Mutations in a minibinder against bacterial peptide deformylase

The target is bacterial peptide deformylase: MAVFPIRTFPDPVLRMPARAVAVVDDEVRRLIDDMIETMYAAPGVGLAAPQIGVGLRVVVFDAGEGAQALVNPVLEDSNGSWVYEEGCLSVPEHYWGIKRASFARASGLDRQGRAVVFAGEELLGRVLQHEIDHIEGVLLLSRLPRRTRREALRELREEALQAQGPR

The starting binder is an 89-residue minibinder: LRKADDEEFTREEFEIWQKEAEKAEIEANDFLMNQLKKDPIITKESIKAFLDKIAEAADKHDLNVEDVAAEQLFFLQYLLVKQAERLSQ

Backbone model:
């Protein structure tokens, strides 16, 4: 098992819609194991394959019940509304109040290729929506209100310029 | 969907704007990445083509150009830094 570097904004992989997995085989299972180890080492409560540079529709998460995986996830249903201070491993050290559905249900394949469904509120519903966004090429920044997004991009740009060193 | 910088969206307007903005961002990103697959060196010509694509995507999706440009120019800056690092190794 391996821990991978987390790709951070504006790495272009984060904007590329991921491709479906044709078959859940041993290579996909190794990817899942590596993603789970990477998620815990970060630490985080969820991770999508694009965040480690792999353009496949694979996500992992632990919303309090141990590590789980979803392959080729589809958001089946969502309802309610909830604002939560949400962060992302790919936009480190930044958190924003993000409005999302309070409940979400997602379907996909487990690590054995069997059909599975996860549904819940609070952290589970939030993580499912967050990780499915990643495999669609949707960033956390994309969920911000228009003005807040503009301000966030300005801050991230200033931080990037400071990290390059003084002139 | 276009509004002045200081105007507020209704919830329904924001959801439409968000979906259209995501499409525009992905289209522009894909355009530049496809250019780089063919020729990995960013040139004045490829920058111009990318800027034209940003404007085209914004218009296609009925967005203010600055809403698409803000992220896409940050993305271009990132790629230019990576290019400079490769060329100076």
């Amino acid at each position: 098992m391996a821990v991978f570097p987390i790709r951070t904004f504006p790495d272009p992989v984060l904007r590329m819609p991921a491709r479906a997995v044709a078959v859940v085989d041993d290579e996909v299972r190794r990817l899942i194991d590596d993603m789970i180890e990477t998620m815990y080492a970060a630490p985080g409560v969820g991770l999508a394959a694009p965040q480690i540079g792999v353009g496949l529709r694979v996500v992992v998460f632990d919303a309090g019940e141990g590590a789980q995986a979803l392959v080729n996830p589809v958001l089946e249903d969502s309802n309610g509304s909830w604002v939560y201070e949400e962060g992302c491993l790919s936009v480190p050290e930044h958190y924003w109040g993000i409005k999302r559905a309070s409940f979400a249900r997602a379907s996909g394949l487990d690590r054995q290729g069997r059909a599975v469904v996860f549904a819940g509120e609070e952290l589970l519903g939030r993580v499912l929506q967050h990780e499915i966004d990643h495999i669609e090429g949707v960033l956390l920044l994309s969920r911000l209100p228009r003005r807040t997004r503009r301000e966030a991009l300005r801050e991230l740009r200033e931080e990037a310029l400071q990290a390059q060193g003084p002139r | 969907l276009r509004k002045a910088d200081d105007e507020e969206f209704t919830r329904e307007e924001f959801e439409i704007w968000q979906k259209e903005a995501e499409k525009a961002e992905i289209e522009a990103n894909d355009f530049l990445m496809n250019q780089l697959k063919k020729d990995p060196i960013i040139t004045k010509e490829s920058i111009k083509a990318f800027l034209d694509k940003i404007a085209e995507a914004a218009d296609k999706h009925d967005l203010n150009v600055e809403d698409v440009a803000a992220e896409q120019l940050f993305f271009l800056q990132y790629l230019l830094v990576k290019q400079a690092e490769r060329l100076s190794q």

Nothing here has been tested at the bench, and all structures and effects on binding are a model's predictions.

The first variant combines F14L and E22I in helix 1 of the binder, where F14 rests on target L144 and P145, and E22 on target V138. The pair is predicted to be strongly beneficial and becomes the template, the design on which further mutations are made. L14 retains the P145 contact, I22 covers both V138 and target S142, and binder E25 gains a salt bridge to target R15. Isoleucine plausibly suits the nonpolar valine better than a carboxylate does, although the two mutations' contributions cannot be separated.

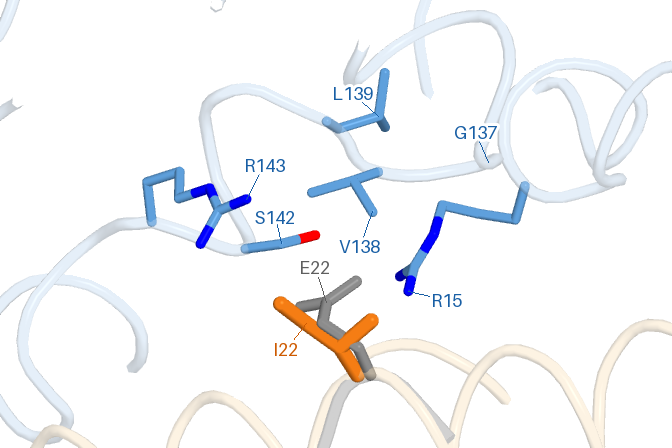
E22I beside target V138, S142 and R143, with the old side chain in gray, the new one in orange and target residues in blue. In every panel, a dashed line is a polar contact in that particular model; the discussion ignores those that don't recur across predictions.

D5T and F9L alter the binder's N-terminal loop, in which D5 makes a backbone hydrogen bond with target R150 and F9 lies against target R146. The predicted effect is neutral, and the template is kept. Neither new residue holds a steady contact, and the backbone hydrogen bonds from binder K3 and A4 to R146 also disappear, suggesting that these loop contacts contribute little.

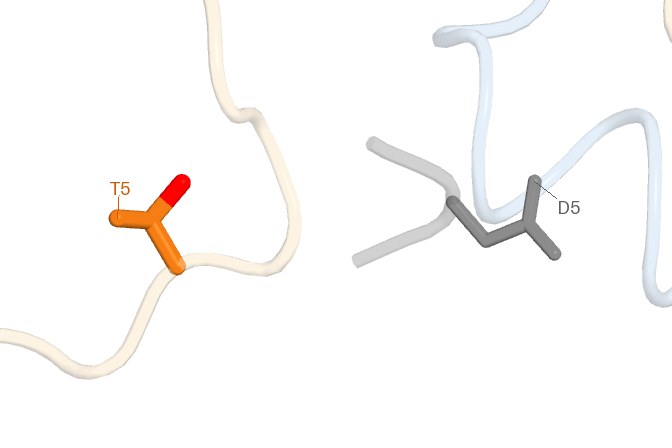
D5T, with the earlier binder laid onto the new pose and no target residue near enough to draw.

N29F replaces a helix 1 asparagine that hydrogen-bonds to the backbone of target P12 and leans on target R15. This mutation is predicted to be neutral and is not retained. The ring contacts target P12, R15 and M16, so broader packing may roughly offset the lost hydrogen bond.

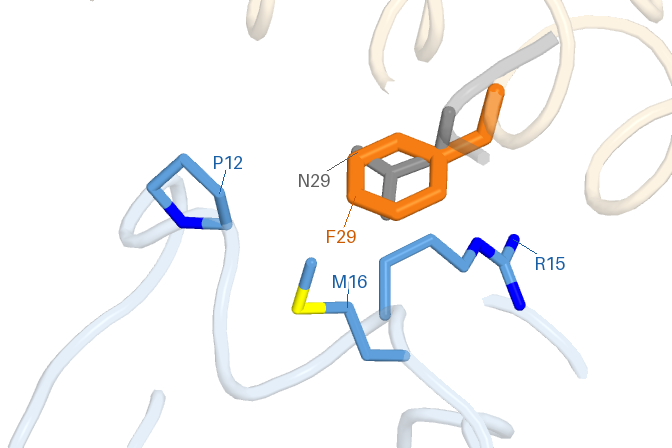
N29F with target P12, R15 and M16.

W17E and E71L change helices 1 and 3 together. Binder W17 lies against target R146, while E71 touches target F9 and forms salt bridges with target R15 and R149. The combination is predicted to be strongly deleterious. The pose shifts, E17 finds no stable partner, and L71 only grazes R15. Loss of the salt bridges, of the tryptophan packing, or of both could be responsible.

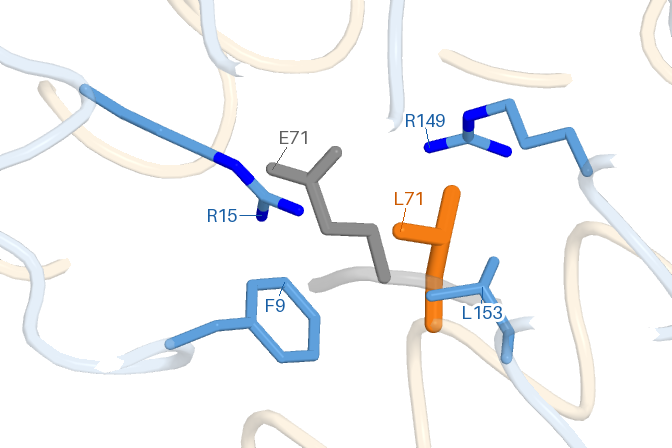
E71L with target F9, R15, R149 and L153.

F74W enlarges a helix 3 side chain that sits among target F9, P10, L156, R157 and A160. The model predicts a deleterious effect. Tryptophan keeps most of these neighbors, exchanging A160 for target L153, and binder D5 loses its backbone hydrogen bond to target R150. The contacts give no clear explanation, though the indole may be too bulky for this largely nonpolar patch.

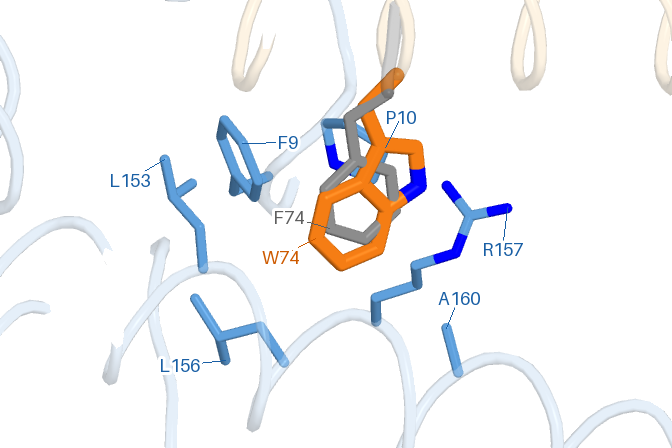
F74W among target F9, P10, L153, L156, R157 and A160.

E71R reverses the charge of the binder glutamate that touches target F9 and pairs with target R15 and R149. It is predicted to be strongly deleterious, and the binder can no longer be placed reliably on the target. The likely cause is repulsion from putting an arginine beside two target arginines.

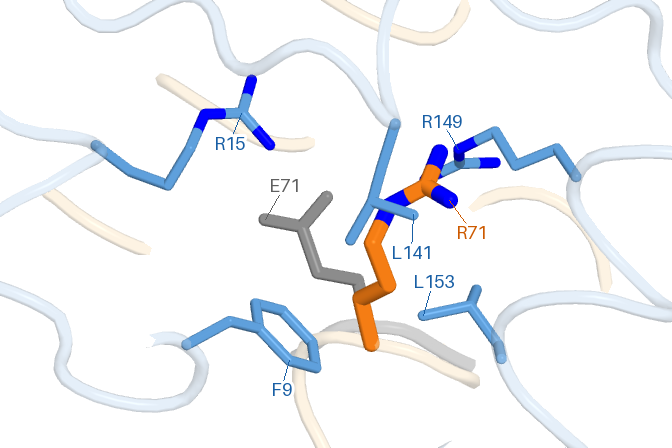
E71R laid onto the template's pose, near target F9, R15, R149 and L153.

A4R and N64D both fall in binder loops near target R146, with which A4 makes a backbone hydrogen bond and N64 only a marginal contact. Together they are predicted to be neutral, leaving the template unchanged. D64 forms a salt bridge with R146, but R4 scarcely reaches that residue and binder D67 stops packing against it. The variant may simply redistribute contacts around an arginine that already has acidic partners.

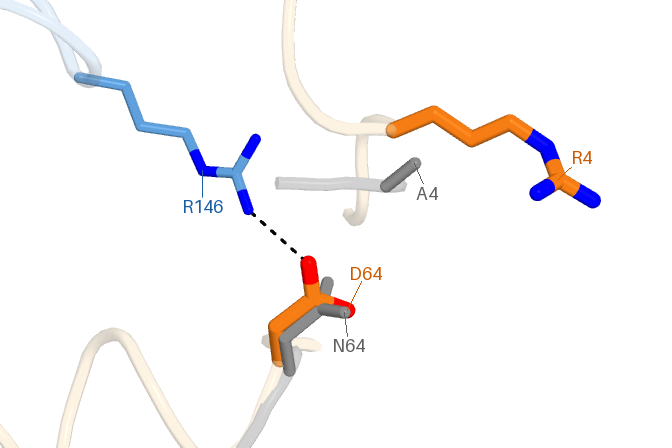
A4R and N64D around target R146.

The next variant pairs M33Y in helix 1 with D67E in helix 3. Binder M33 contacts target P12 and M16, while D67 packs and pairs its charge with target R146 and makes a backbone hydrogen bond with target R149. The predicted result is deleterious. Y33 touches only M16, and E67 keeps the polar interactions but loses the packing on R146. The binder's N-terminal loop also loses backbone hydrogen bonds. Either larger side chain may fit less well.

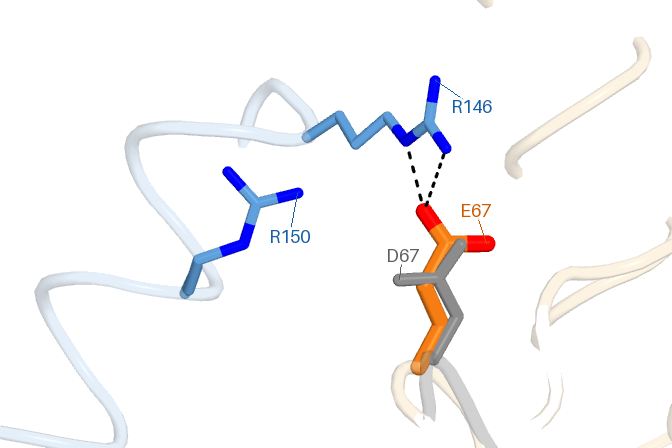
D67E with target R146 and R150.

F74M puts a flexible side chain in place of the binder ring that contacts target F9, P10, L156, R157 and A160. It is predicted to be beneficial and joins the template. Methionine keeps all these contacts except A160. Elsewhere, binder E8 gains a salt bridge to target R147, and binder Y78 a hydrogen bond to target D11. Taken with F74W, this suggests that the patch prefers a slender, adaptable hydrophobic group to a rigid ring.

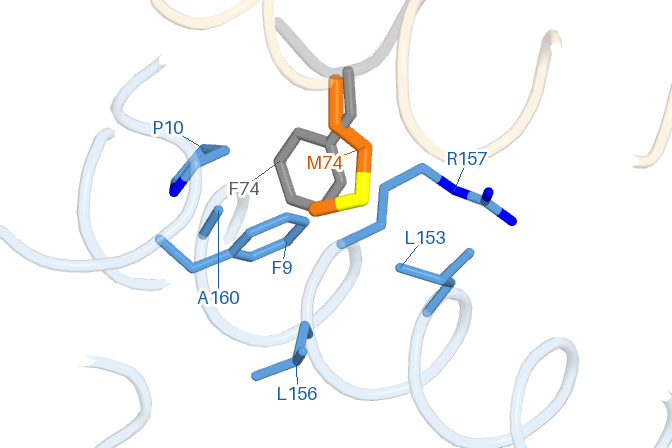
F74M among target F9, P10, L153, L156, R157 and A160.

E71L is now made alone, at a glutamate that in this template rests on target F9 and forms a salt bridge with target R15. The prediction is strongly deleterious, with no dependable binding pose. Because leucine is similar in size but uncharged, the carboxylate itself appears to matter, beyond any repulsion that arginine introduces here.

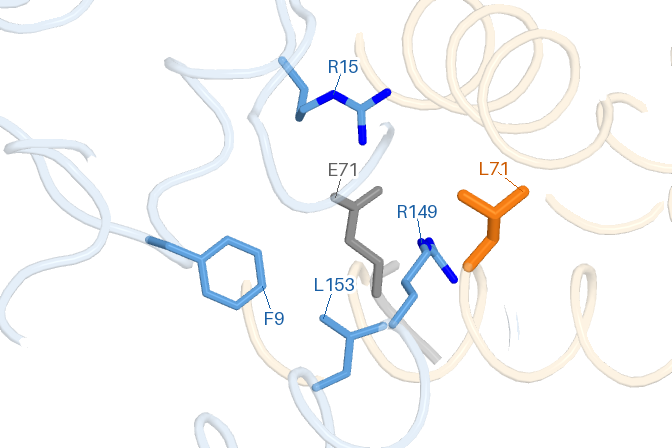
E71L laid onto the template's pose, near target F9, R15, R149 and L153.

K3R exchanges one basic residue for another at a binder loop position that makes a backbone hydrogen bond with target R146. The exchange is predicted to be neutral and is not carried forward. R3 has no persistent contact, and the salt bridge from binder E8 to target R147 is lost, again pointing to a minor role for this loop.

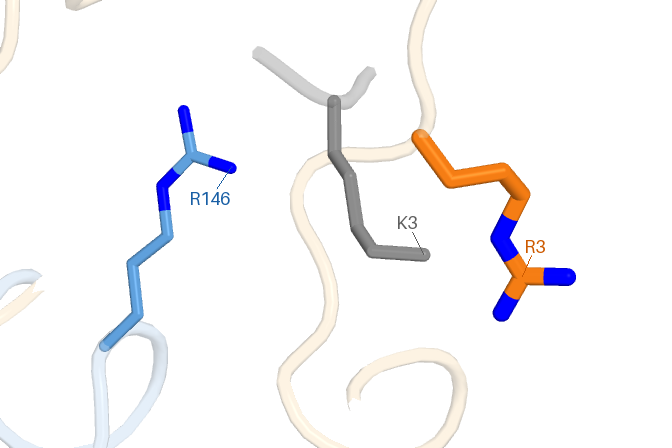
K3R near target R146.

F75I replaces a helix 3 ring that spreads across target F9, P10, D11, P12 and R15. Predicted to be beneficial, this variant becomes the template. I75 touches only the two prolines, while binder N29 gains packing on P12 and binder R11 on target K99. The salt bridge from binder E25 to R15 is lost. A compact side chain may let the helices settle better against this target loop, even though it makes fewer contacts itself.

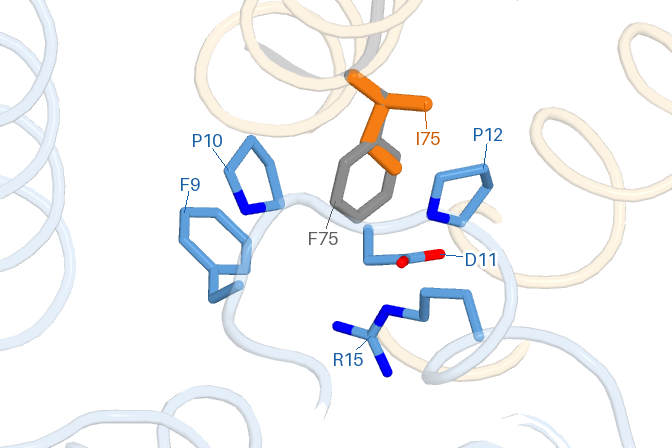
F75I against target F9, P10, D11, P12 and R15.

W17D and E71I are introduced together. In the template, W17 lies against target R146 and R149, and E71 contacts target F9 and L153 while bridging target R15 and R149. The pair is predicted to be deleterious. D17 has no lasting contact, and I71 lies on target F9, L141 and L153 without the salt bridges. The pose shifts, bringing binder I16 against R146 and R149. This substitute packing may recover part of what the tryptophan and carboxylate supply.

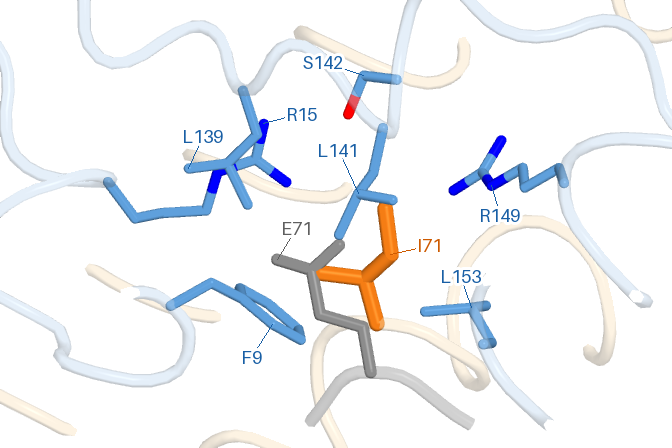
E71I with target F9, R15, L141, R149 and L153.

W17Q and D67N place amides at two binder positions. W17 contacts target R146 and R149, while D67 forms salt bridges with target R146 and R150 and a backbone hydrogen bond with R149. The model predicts this variant to be deleterious. Both amides merely brush R146, and a new salt bridge to it from binder D6 apparently fails to compensate. Reduced packing and the missing charge are both plausible causes.

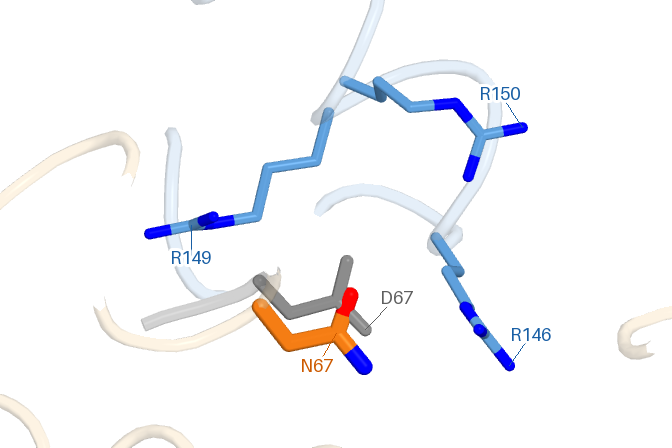
D67N with target R146, R149 and R150.

W17Q is next combined with D67Y, replacing the same binder residues that engage target R146, R149 and R150. Here the predicted effect is strongly deleterious. Q17 again makes only glancing contact, while Y67 lies against R146 and R149 and keeps the backbone hydrogen bond but no salt bridge. Since W17Q is shared with the preceding variant, the extra penalty points to tyrosine, probably because its bulk is harder to accommodate than asparagine's.

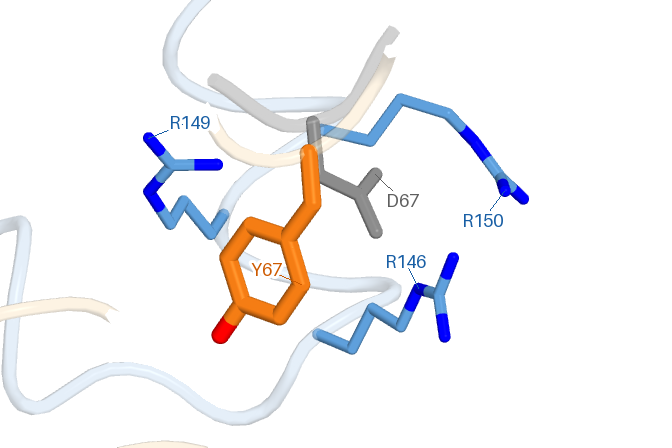
D67Y with target R146, R149 and R150.

K3T and N29R alter the binder's N-terminal loop and helix 1. K3 is in faint contact with target R146, while N29 touches target P12 and R15 and hydrogen-bonds to the P12 backbone. The combination is predicted to be strongly deleterious. T3 has no stable contact, and R29 leaves P12 to bond with the R15 backbone and lie along target R15, M16 and P17. A long, positive side chain beside R15 is the likelier cause, given the loop's tolerance of other changes, but neither mutation is tested alone.

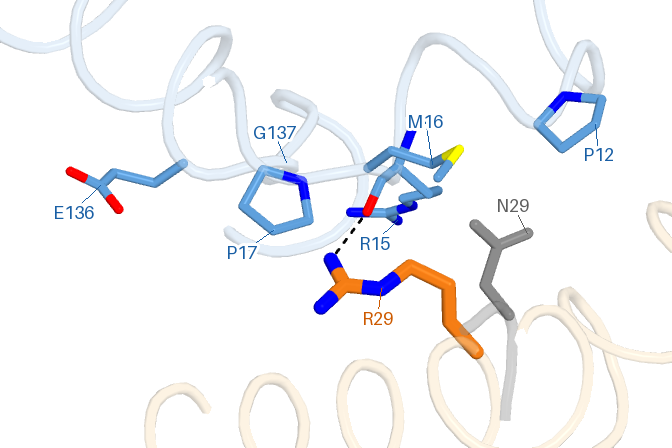
N29R with target P12, R15, M16 and P17.

The best design overall carries F14L, E22I, F74M and F75I and is predicted to bind far better than the starting binder, with a confidently modelled interface. Its sequence is: LRKADDEEFTREELEIWQKEAIKAEIEANDFLMNQLKKDPIITKESIKAFLDKIAEAADKHDLNVEDVAAEQLMILQYLLVKQAERLSQ

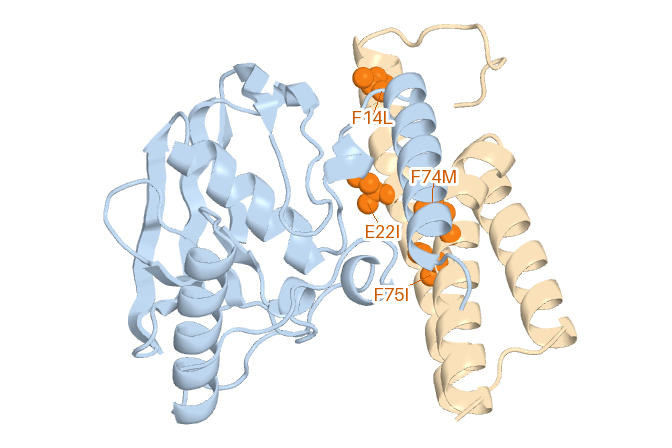
The final complex, with the target in pale blue, the binder in pale orange and the side chains changed by F14L, E22I, F74M and F75I as orange spheres.

The predictions favor a binder that meets this target's arginines with well-placed acids. The clearest requirement is glutamate at binder position 71, pairing with target R15 and R149. Aspartate at 67, facing target R146 and R150, and tryptophan at 17, against target R146 and R149, are also favored, though that evidence comes from paired mutations. On the nonpolar surfaces, moderately sized hydrophobic side chains fare best: binder M74 on target F9, P10 and L156, binder I75 on target P10 and P12, and, as a pair, binder L14 and I22 on target P145 and V138.

The predictions disfavor a basic or nonpolar residue at binder position 71, large rings at 67, 74 and 75, and probably polar replacements at 17 and arginine at 29. Contacts made by the binder's N-terminal loop, and a further acid directed at target R146, appear to make little difference to predicted binding.